User: The target is a transposase MuDR N-terminal domain-containing protein, and the binder is a nanobody.

Target: MSSKLIFDFYYGEGNVRCGQNGVDLSEFKCMARGIARAAERSFEAVCNWLIRGFRIDPQTHGLTINAMVSREPIGYFWELMPIDCTDIWRRYVEMACERCWPLAILVHVYEKGNT

Starting binder: EVQLVESGGGLVQTGDSLRLSCAASGSISIYQFVAWFRQAPGKQRELVARVNRDGGTAYADFAKVRFTISRDTAKQTVYLQMSSLRPEDTAVYYCAVFLRGKHYWGQGTQVTVSS

This is the structural model for those sequences.
Amino acid sequence: MSSKLIFDFYYGEGNVRCGQNGVDLSEFKCMARGIARAAERSFEAVCNWLIRGFRIDPQTHGLTINAMVSREPIGYFWELMPIDCTDIWRRYVEMACERCWPLAILVHVYEKGNT
Amino acid sequence: EVQLVESGGGLVQTGDSLRLSCAASGSISIYQFVAWFRQAPGKQRELVARVNRDGGTAYADFAKVRFTISRDTAKQTVYLQMSSLRPEDTAVYYCAVFLRGKHYWGQGTQVTVSS
């Protein structure tokens, strides 16, 4: 099914906390956005989409993303998993859809180092 | 601020049905998910069922056949329909929501199933 999936993107300044059900992202700002055909997209395409959406200057800044996942199939204790390639992105989307997980992604924007 | 009020608990007989209700103070369409948990005496709180913002559902193994989670977005209410109740279903049932990276809980409603 190539439906549009709504993700909650957490961003800005904040600390990841640990609560009763795992990660607590409440210190971050949150923005809900839909990604059409999310499982078909490459990781590069997702990152470029985020770069445009967050108005990031790719000359000076990069980003990393971490998805909220659970070791339990039904999902009740949440942790963060880095997503750094297309294979991991697609496996995450497929698994989250199959298991009906909340689609929460922490976006970290960082300044590129001087070299 | 999130306010959740559970209702519909009570004392019933083995084999009976009950419908639990969770009334939310705000629009339930903004929550990433709404869930029912339960906690039996001397046990850890466990997920019963979850409904995501997009309508997808997940159930614990013990609930898959006998329980149904649903929502009425016009009434800002989430339901748990429980059928074929058993003594081991005796617990306090809690409504929870996931909003902006954090879980919020209701006060709970007692369900007691006698032999």
């Amino acid at each position: 099914m190539s439906s549009k999936l709504i993700f909650d993107f957490y961003y800005g300044e904040g600390n990841v906390r640990c609560g009763q059900n795992g990660v607590d992202l409440s210190e971050f700002k949150c923005m809900a956005r839909g990604i059409a055909r999310a499982a078909e997209r490459s990781f590069e395409a997702v990152c470029n989409w985020l770069i445009r959406g967050f108005r990031i200057d790719p000359q000076t800044h990069g980003l990393t993303i971490n998805a909220m996942v659970s070791r339990e199939p039904i999902g009740y204790f949440w942790e963060l998993m880095p997503i750094d390639c297309t294979d991991i992105w697609r496996r995450y989307v497929e698994m989250a859809c199959e298991r009906c997980w909340p689609l929460a992604i922490l976006v970290h924007v960082y300044e590129k180092g001087n070299t | 601020e999130v306010q959740l009020v559970e209702s519909g608990g009570g004392l019933v007989q083995t084999g009976d049905s009950l419908r639990l209700s969770c009334a939310a103070s705000g629009s339930i369409s903004i929550y990433q998910f709404v869930a029912w948990f339960r906690q039996a005496p001397g046990k850890q709180r466990e997920l019963v069922a979850r409904v995501n913002r997009d309508g997808g559902t997940a159930y614990a193994d013990f609930a898959k056949v006998r329980f149904t989670i649903s929502r009425d977005t016009a009434k800002q209410t989430v339901y748990l329909q429980m059928s074929s109740l058993r003594p081991e279903d005796t617990a306090v049932y809690y409504c929870a929501v996931f909003l902006r990276g954090k879980h919020y809980w209701g006060q709970g409603t007692q369900v007691t199933v006698s032999s």

What is the site like?

Reply: It combines target strand residues, including Asp8, Tyr10, Met68 and Trp78, with loops spanning Asn21 to Ser26, Ile74 to Tyr76 and Cys100 to Pro102. Numbering is sequential along each chain, with no antibody scheme. None of these binders has been made or tested; structures and binding effects alike are computed.

User: Claim: the N52F candidate binds better than the starting design, our running best. Agree or disagree?

Reply: Disagree; it is predicted to bind worse. Asn52 in CDR2 hydrogen-bonds to the backbone of target Cys100. Phenylalanine lies against target Cys100, Trp101 and Pro102 but cannot form that bond, which suggests the polar contact is worth more than the added packing.

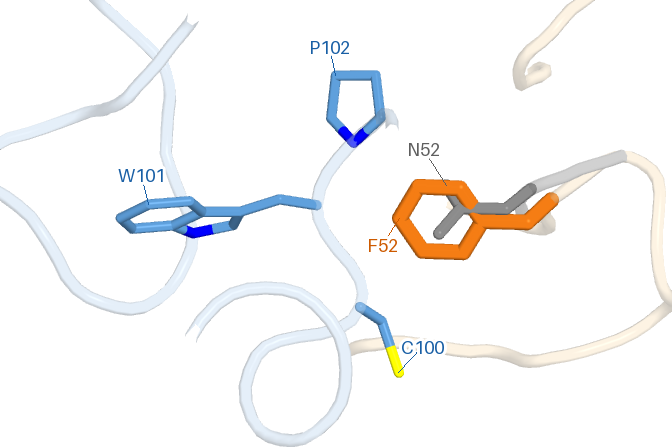
N52F beside target Cys100, Trp101 and Pro102, with the old side chain gray, the new one orange and target residues blue. Each close-up shows one of several predicted models, with close polar atoms joined by dashes; the text goes by what most predictions agree on, which may be fewer bonds.

User: What does Q32K/R50D do to affinity?

Reply: It sharply lowers predicted affinity. Gln32 in CDR1 touches target Asp8 and Pro102 and bonds to the Leu103 backbone, while Arg50 in CDR2 bonds to the backbones of target Ile74 and Cys100. The candidate has no reliable modelled placement. Aspartate cannot donate arginine's hydrogen bonds, though either replacement could be responsible.

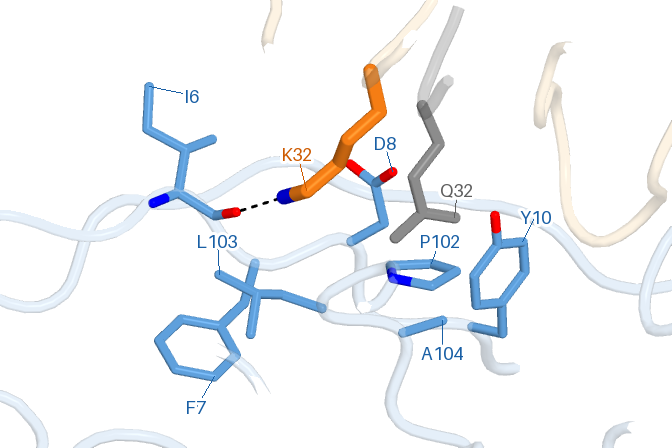
Q32K near target Asp8, Pro102 and Leu103.

User: Does Q32R compromise recognition of the target?

Reply: Yes, predicted recognition suffers. Binder Arg32 gains a salt bridge to target Asp8 but gives up glutamine's bond to the Leu103 backbone. Pairing the charges apparently does not repay the change.

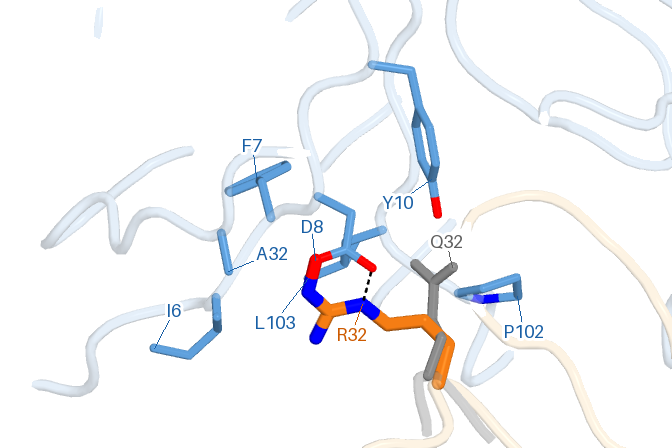
Q32R with target Asp8, Pro102 and Leu103.

User: Does T57L/R100Q make the binder stickier?

Reply: No, it is modelled as less sticky. CDR2 position 57 only grazes target Cys100 either way. In CDR3, Gln100 turns arginine's faint contacts into packing against target Tyr10 and Ser26 and backbone bonds with Leu25 and Ser26. However, binder Gly101 loses its hydrogen bonds, so the gain may come at a neighbour's expense.

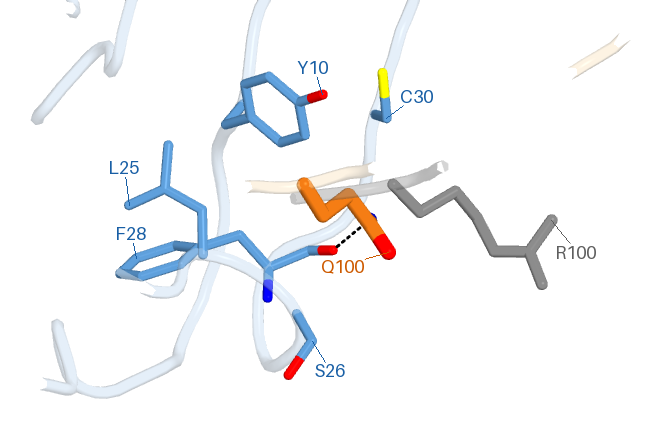
R100Q beside target Tyr10, Leu25 and Ser26.

User: Does F98S/G101P retain, exceed or fall short of the running best's binding?

Reply: It falls far short in the predictions. In CDR3, Phe98 rests against target Met68, and the backbone of binder Gly101 bonds to target Tyr10 and Leu25. No dependable complex emerges. Serine removes hydrophobic bulk and proline removes a backbone hydrogen-bond donor; either could hurt.

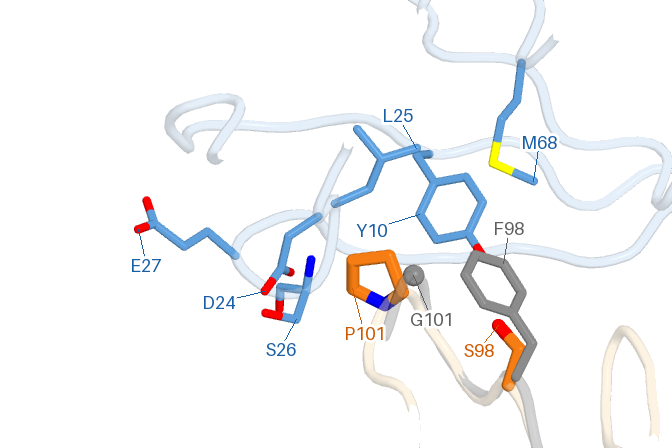
F98S/G101P laid onto the earlier design's pose, near target Tyr10, Leu25 and Met68.

User: Claim: F33W/Y59M is a better binder than the running best. Agree or disagree?

Reply: Disagree; its computed binding is weaker. Trp33 in CDR1 meets target Pro102 as phenylalanine does, and CDR2 position 59 still just brushes target Ile74. Binder Gln32 loses its bond to target Leu103, and framework Leu47 its contact with target Tyr76, perhaps because the pair shifts how the binder sits.

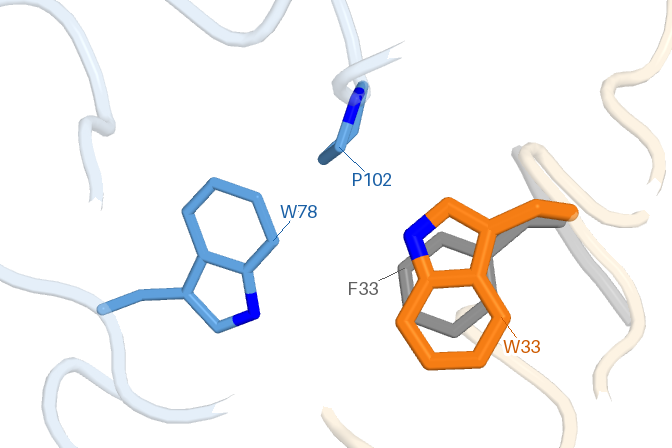
F33W beside target Trp78 and Pro102.

User: What does I28L/G101V do to affinity?

Reply: Expected affinity drops steeply. Ile28 in CDR1 has no lasting target contact, whereas binder Gly101 bonds through its backbone, where a branched side chain might interfere. The candidate's placement is uncertain, and this pair alone cannot assign blame.

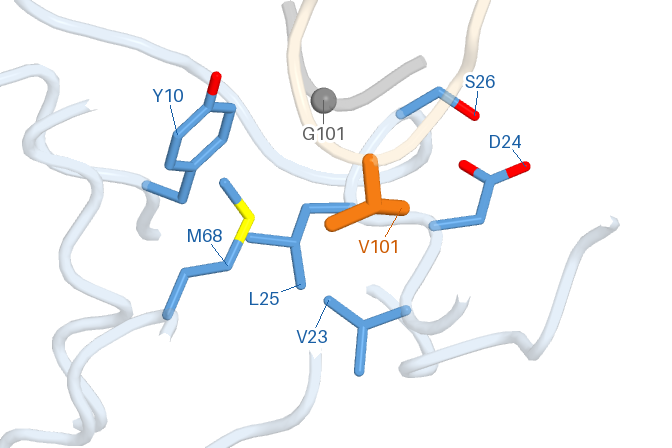
G101V laid onto the earlier design's pose, near target Tyr10, Val23 and Leu25.

User: Does V34S/H103I compromise recognition?

Reply: Yes, modelled recognition is poorer. CDR1 position 34 makes no consistent target contact either way, and Ile103 in CDR3 touches target Asn21 just as histidine does. Binder Leu47 loses contact with target Tyr76, but the contacts offer no clear explanation.

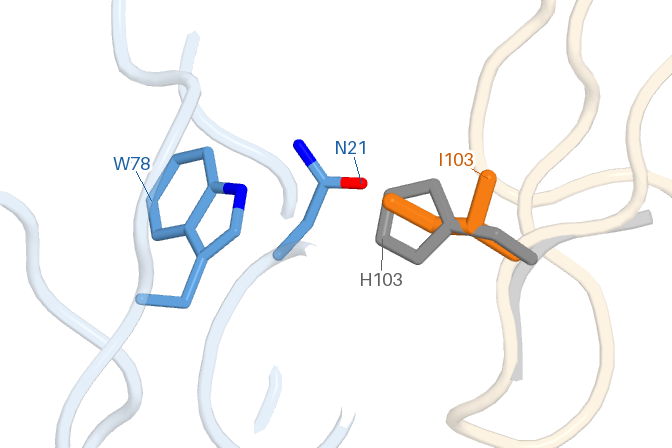
H103I with target Asn21 and Trp78.

User: Does Y59R/G101Y make the binder stickier?

Reply: No, it is predicted to be much less sticky. Binder Tyr59 hardly reaches target Ile74, while binder Gly101 lies close against target Leu25. A large ring could disturb that approach, but there is no trustworthy structure, and the two effects are not separated.

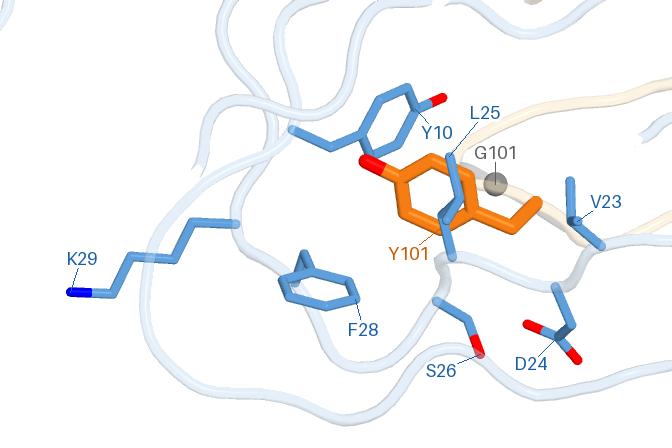
G101Y laid onto the earlier design's pose, near target Tyr10, Leu25 and Phe28.

User: Does F33G/G101R retain, exceed or fall short of the running best's binding?

Reply: Its computed binding falls far short. The binder loses the ring that covers target Pro102 and gains a long, charged side chain where glycine bonds to target Leu25. Either might explain why no convincing complex appears.

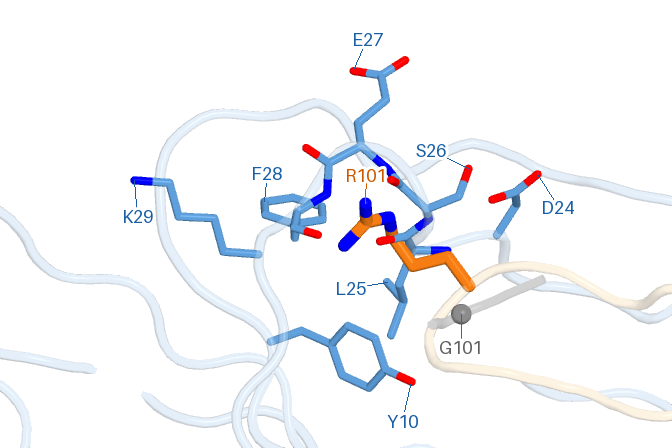
G101R laid onto the earlier design's pose, near target Tyr10, Asp24 and Leu25.

User: Claim: R100M binds better than the running best. Agree or disagree?

Reply: Disagree; it is predicted to bind far worse. Binder Arg100 only skims target Tyr10, Leu25 and Ser26, yet the methionine candidate cannot be placed reliably. Such light contacts do not explain so large a loss.

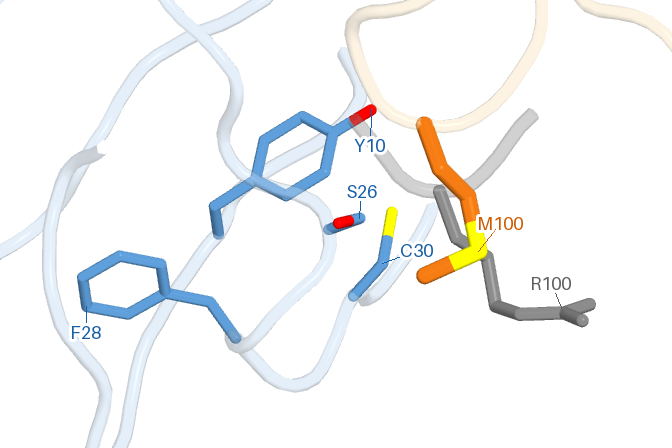
R100M beside target Tyr10, Ser26, Phe28 and Cys30.

User: What does G101V alone do to affinity?

Reply: It greatly lowers predicted affinity, so this replacement is damaging even without I28L. The bound arrangement is again uncertain. Valine plausibly hinders the close backbone approach that glycine makes to target Tyr10 and Leu25.

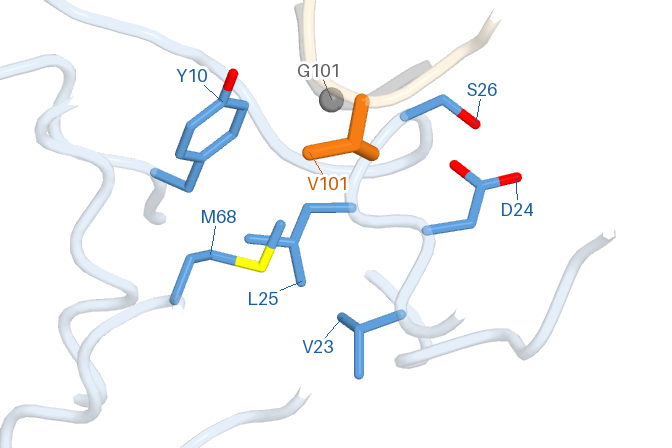
G101V with target Tyr10, Val23, Leu25 and Met68.

User: Does V34T/F98L compromise recognition?

Reply: No, predicted recognition improves, and this becomes the running best. Where binder Phe98 meets target Met68, Leu98 nestles against target Trp78 and Pro102. Binder Phe33 now also reaches Trp78, although binder Gln32 loses its contacts with target Asp8 and Leu103, and binder Gly101 its bond to target Tyr10. A snugger hydrophobic cluster may outweigh those losses. Binder Thr34 has no regular target contact but could contribute indirectly, so the credit belongs to the pair.

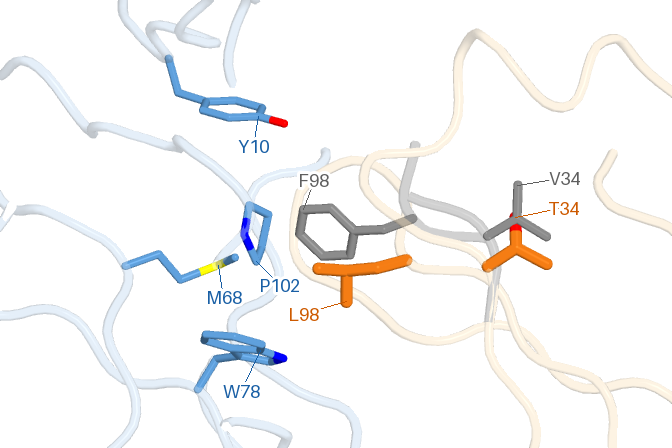
V34T/F98L with target Met68, Trp78 and Pro102.

User: With V34T/F98L carried forward, does G101Y make the binder stickier?

Reply: No, it is modelled as far less sticky. In the running best, binder Gly101 pairs backbone to backbone with target Val23. Tyrosine trades that bond for packing against target Tyr10, Leu25, Met68, Trp78 and Ala104, plus a bond to the Pro102 backbone. Binder His103 also loses its backbone pairing with target Asn21. The pairing seems to matter more than filling this hydrophobic space.

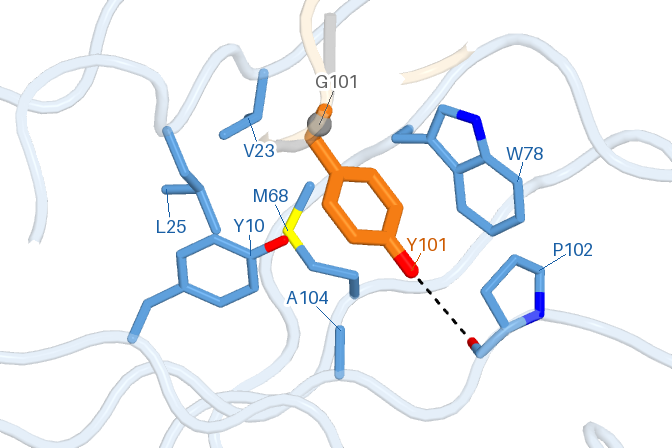
G101Y among target Tyr10, Leu25, Met68, Trp78 and Ala104.

User: Does R100H retain, exceed or fall short of the running best's binding?

Reply: It is predicted to exceed it, and is carried forward. Binder His100 keeps the packing against target Tyr10 and Ser26 and the backbone bond with Leu25 that arginine makes in this background. It exchanges a bond to the target Phe28 backbone for one to Tyr10, which binder Gln32 now bonds to as well. A compact polar ring probably suits tyrosine by offering both packing and hydrogen bonding.

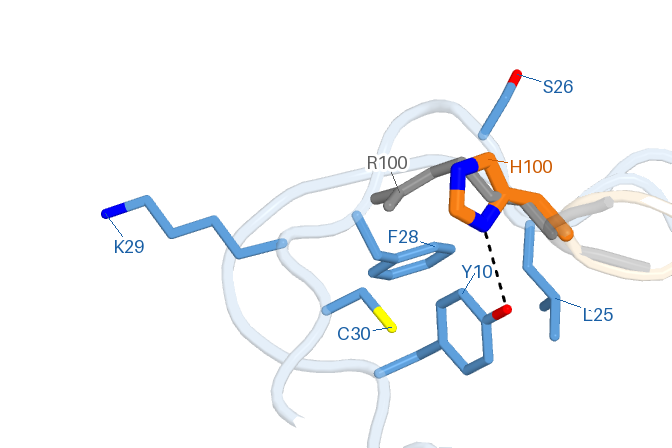
R100H beside target Tyr10, Leu25, Ser26 and Phe28.

User: Claim: adding G101V to this running best gives a better binder. Agree or disagree?

Reply: Disagree; expected binding is worse. Valine contacts target Tyr10, Val23, Leu25, Met68 and Trp78, but glycine's backbone bond with Val23 disappears, as do binder His103's bonds to target Asn21. As with tyrosine, added packing appears to cost the loop its alignment.

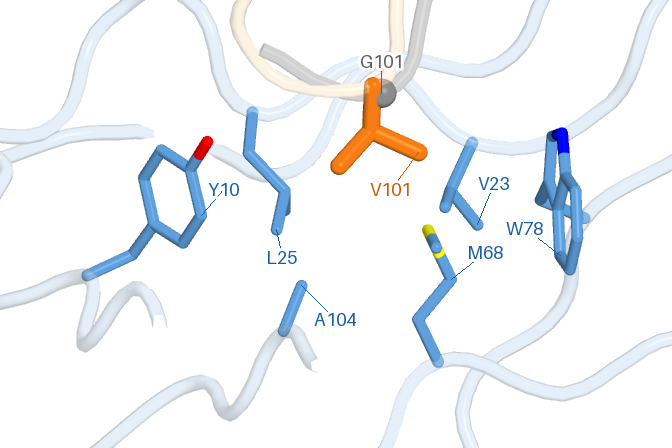
G101V among target Tyr10, Val23, Leu25, Met68 and Trp78.

User: What does G101D do to affinity?

Reply: It lowers computed affinity severely. No credible placement emerges to show what becomes of glycine's bond with target Val23. Aspartate may crowd the loop as other side chains seem to, while also bringing charge into largely hydrophobic surroundings.

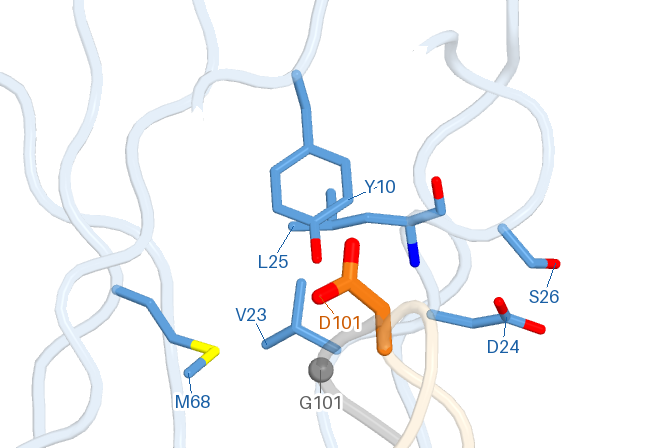
G101D laid onto the earlier design's pose, near target Val23, Asp24 and Leu25.

User: Does F33Y compromise recognition?

Reply: No, modelled recognition improves, making this the running best. Binder Tyr33 preserves the ring's packing against target Trp78 and Pro102 and adds a hydrogen bond to Trp78. That seemingly outweighs the lost bonds from binder Arg50 and Asn52 to the backbones of target Ile74 and Trp101, respectively.

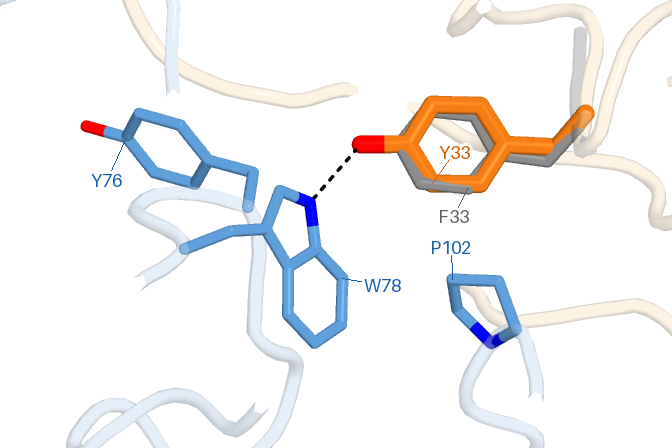
F33Y beside target Tyr76, Trp78 and Pro102.

User: Which design is best overall?

Reply: The one carrying F33Y/V34T/F98L/R100H. It is predicted to bind far better than the start, with a confidently modelled interface.

Final binder: EVQLVESGGGLVQTGDSLRLSCAASGSISIYQYTAWFRQAPGKQRELVARVNRDGGTAYADFAKVRFTISRDTAKQTVYLQMSSLRPEDTAVYYCAVLLHGKHYWGQGTQVTVSS

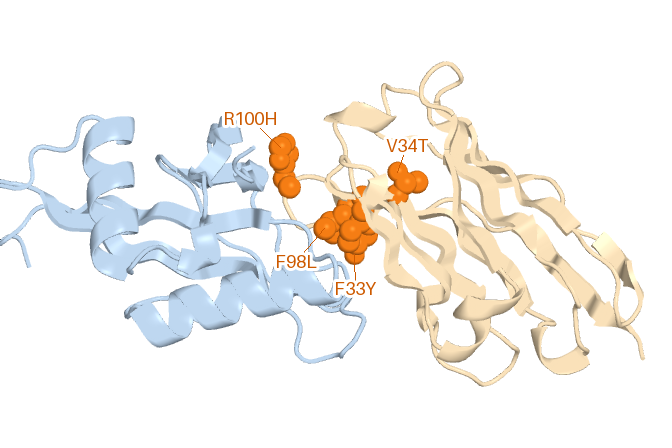
The whole final complex, with the target pale blue, the binder pale orange and the side chains changed by F33Y/V34T/F98L/R100H as orange spheres.

User: What does this target want from a binder?

Reply: The predictions favor a CDR3 whose backbone pairs with the target's loop: binder His100, Gly101 and His103 against target Leu25, Val23 and Asn21. Position 100 does best with a compact polar ring beside target Tyr10, and position 101 with glycine, since every candidate replacing it fares worse.

Against target Trp78 and Pro102, they favor a hydrogen-bonding aromatic at binder position 33 and leucine at 98, the latter assessed only together with Thr34.

They also favor keeping the binder's polar contacts: Gln32 to target Tyr10, and Arg50 and Asn52 to the target backbone around Cys100. In the final model, binder Arg53 and Lys102 form salt bridges with target Asp8 and Asp24, and framework Phe37 and Leu47 cover target Tyr76, though no candidate varies those binder positions.

The predictions argue against a positive charge at binder position 32, phenylalanine at 52, methionine at 100 and, above all, extra packing at 101 that costs CDR3 its backbone hydrogen bonds.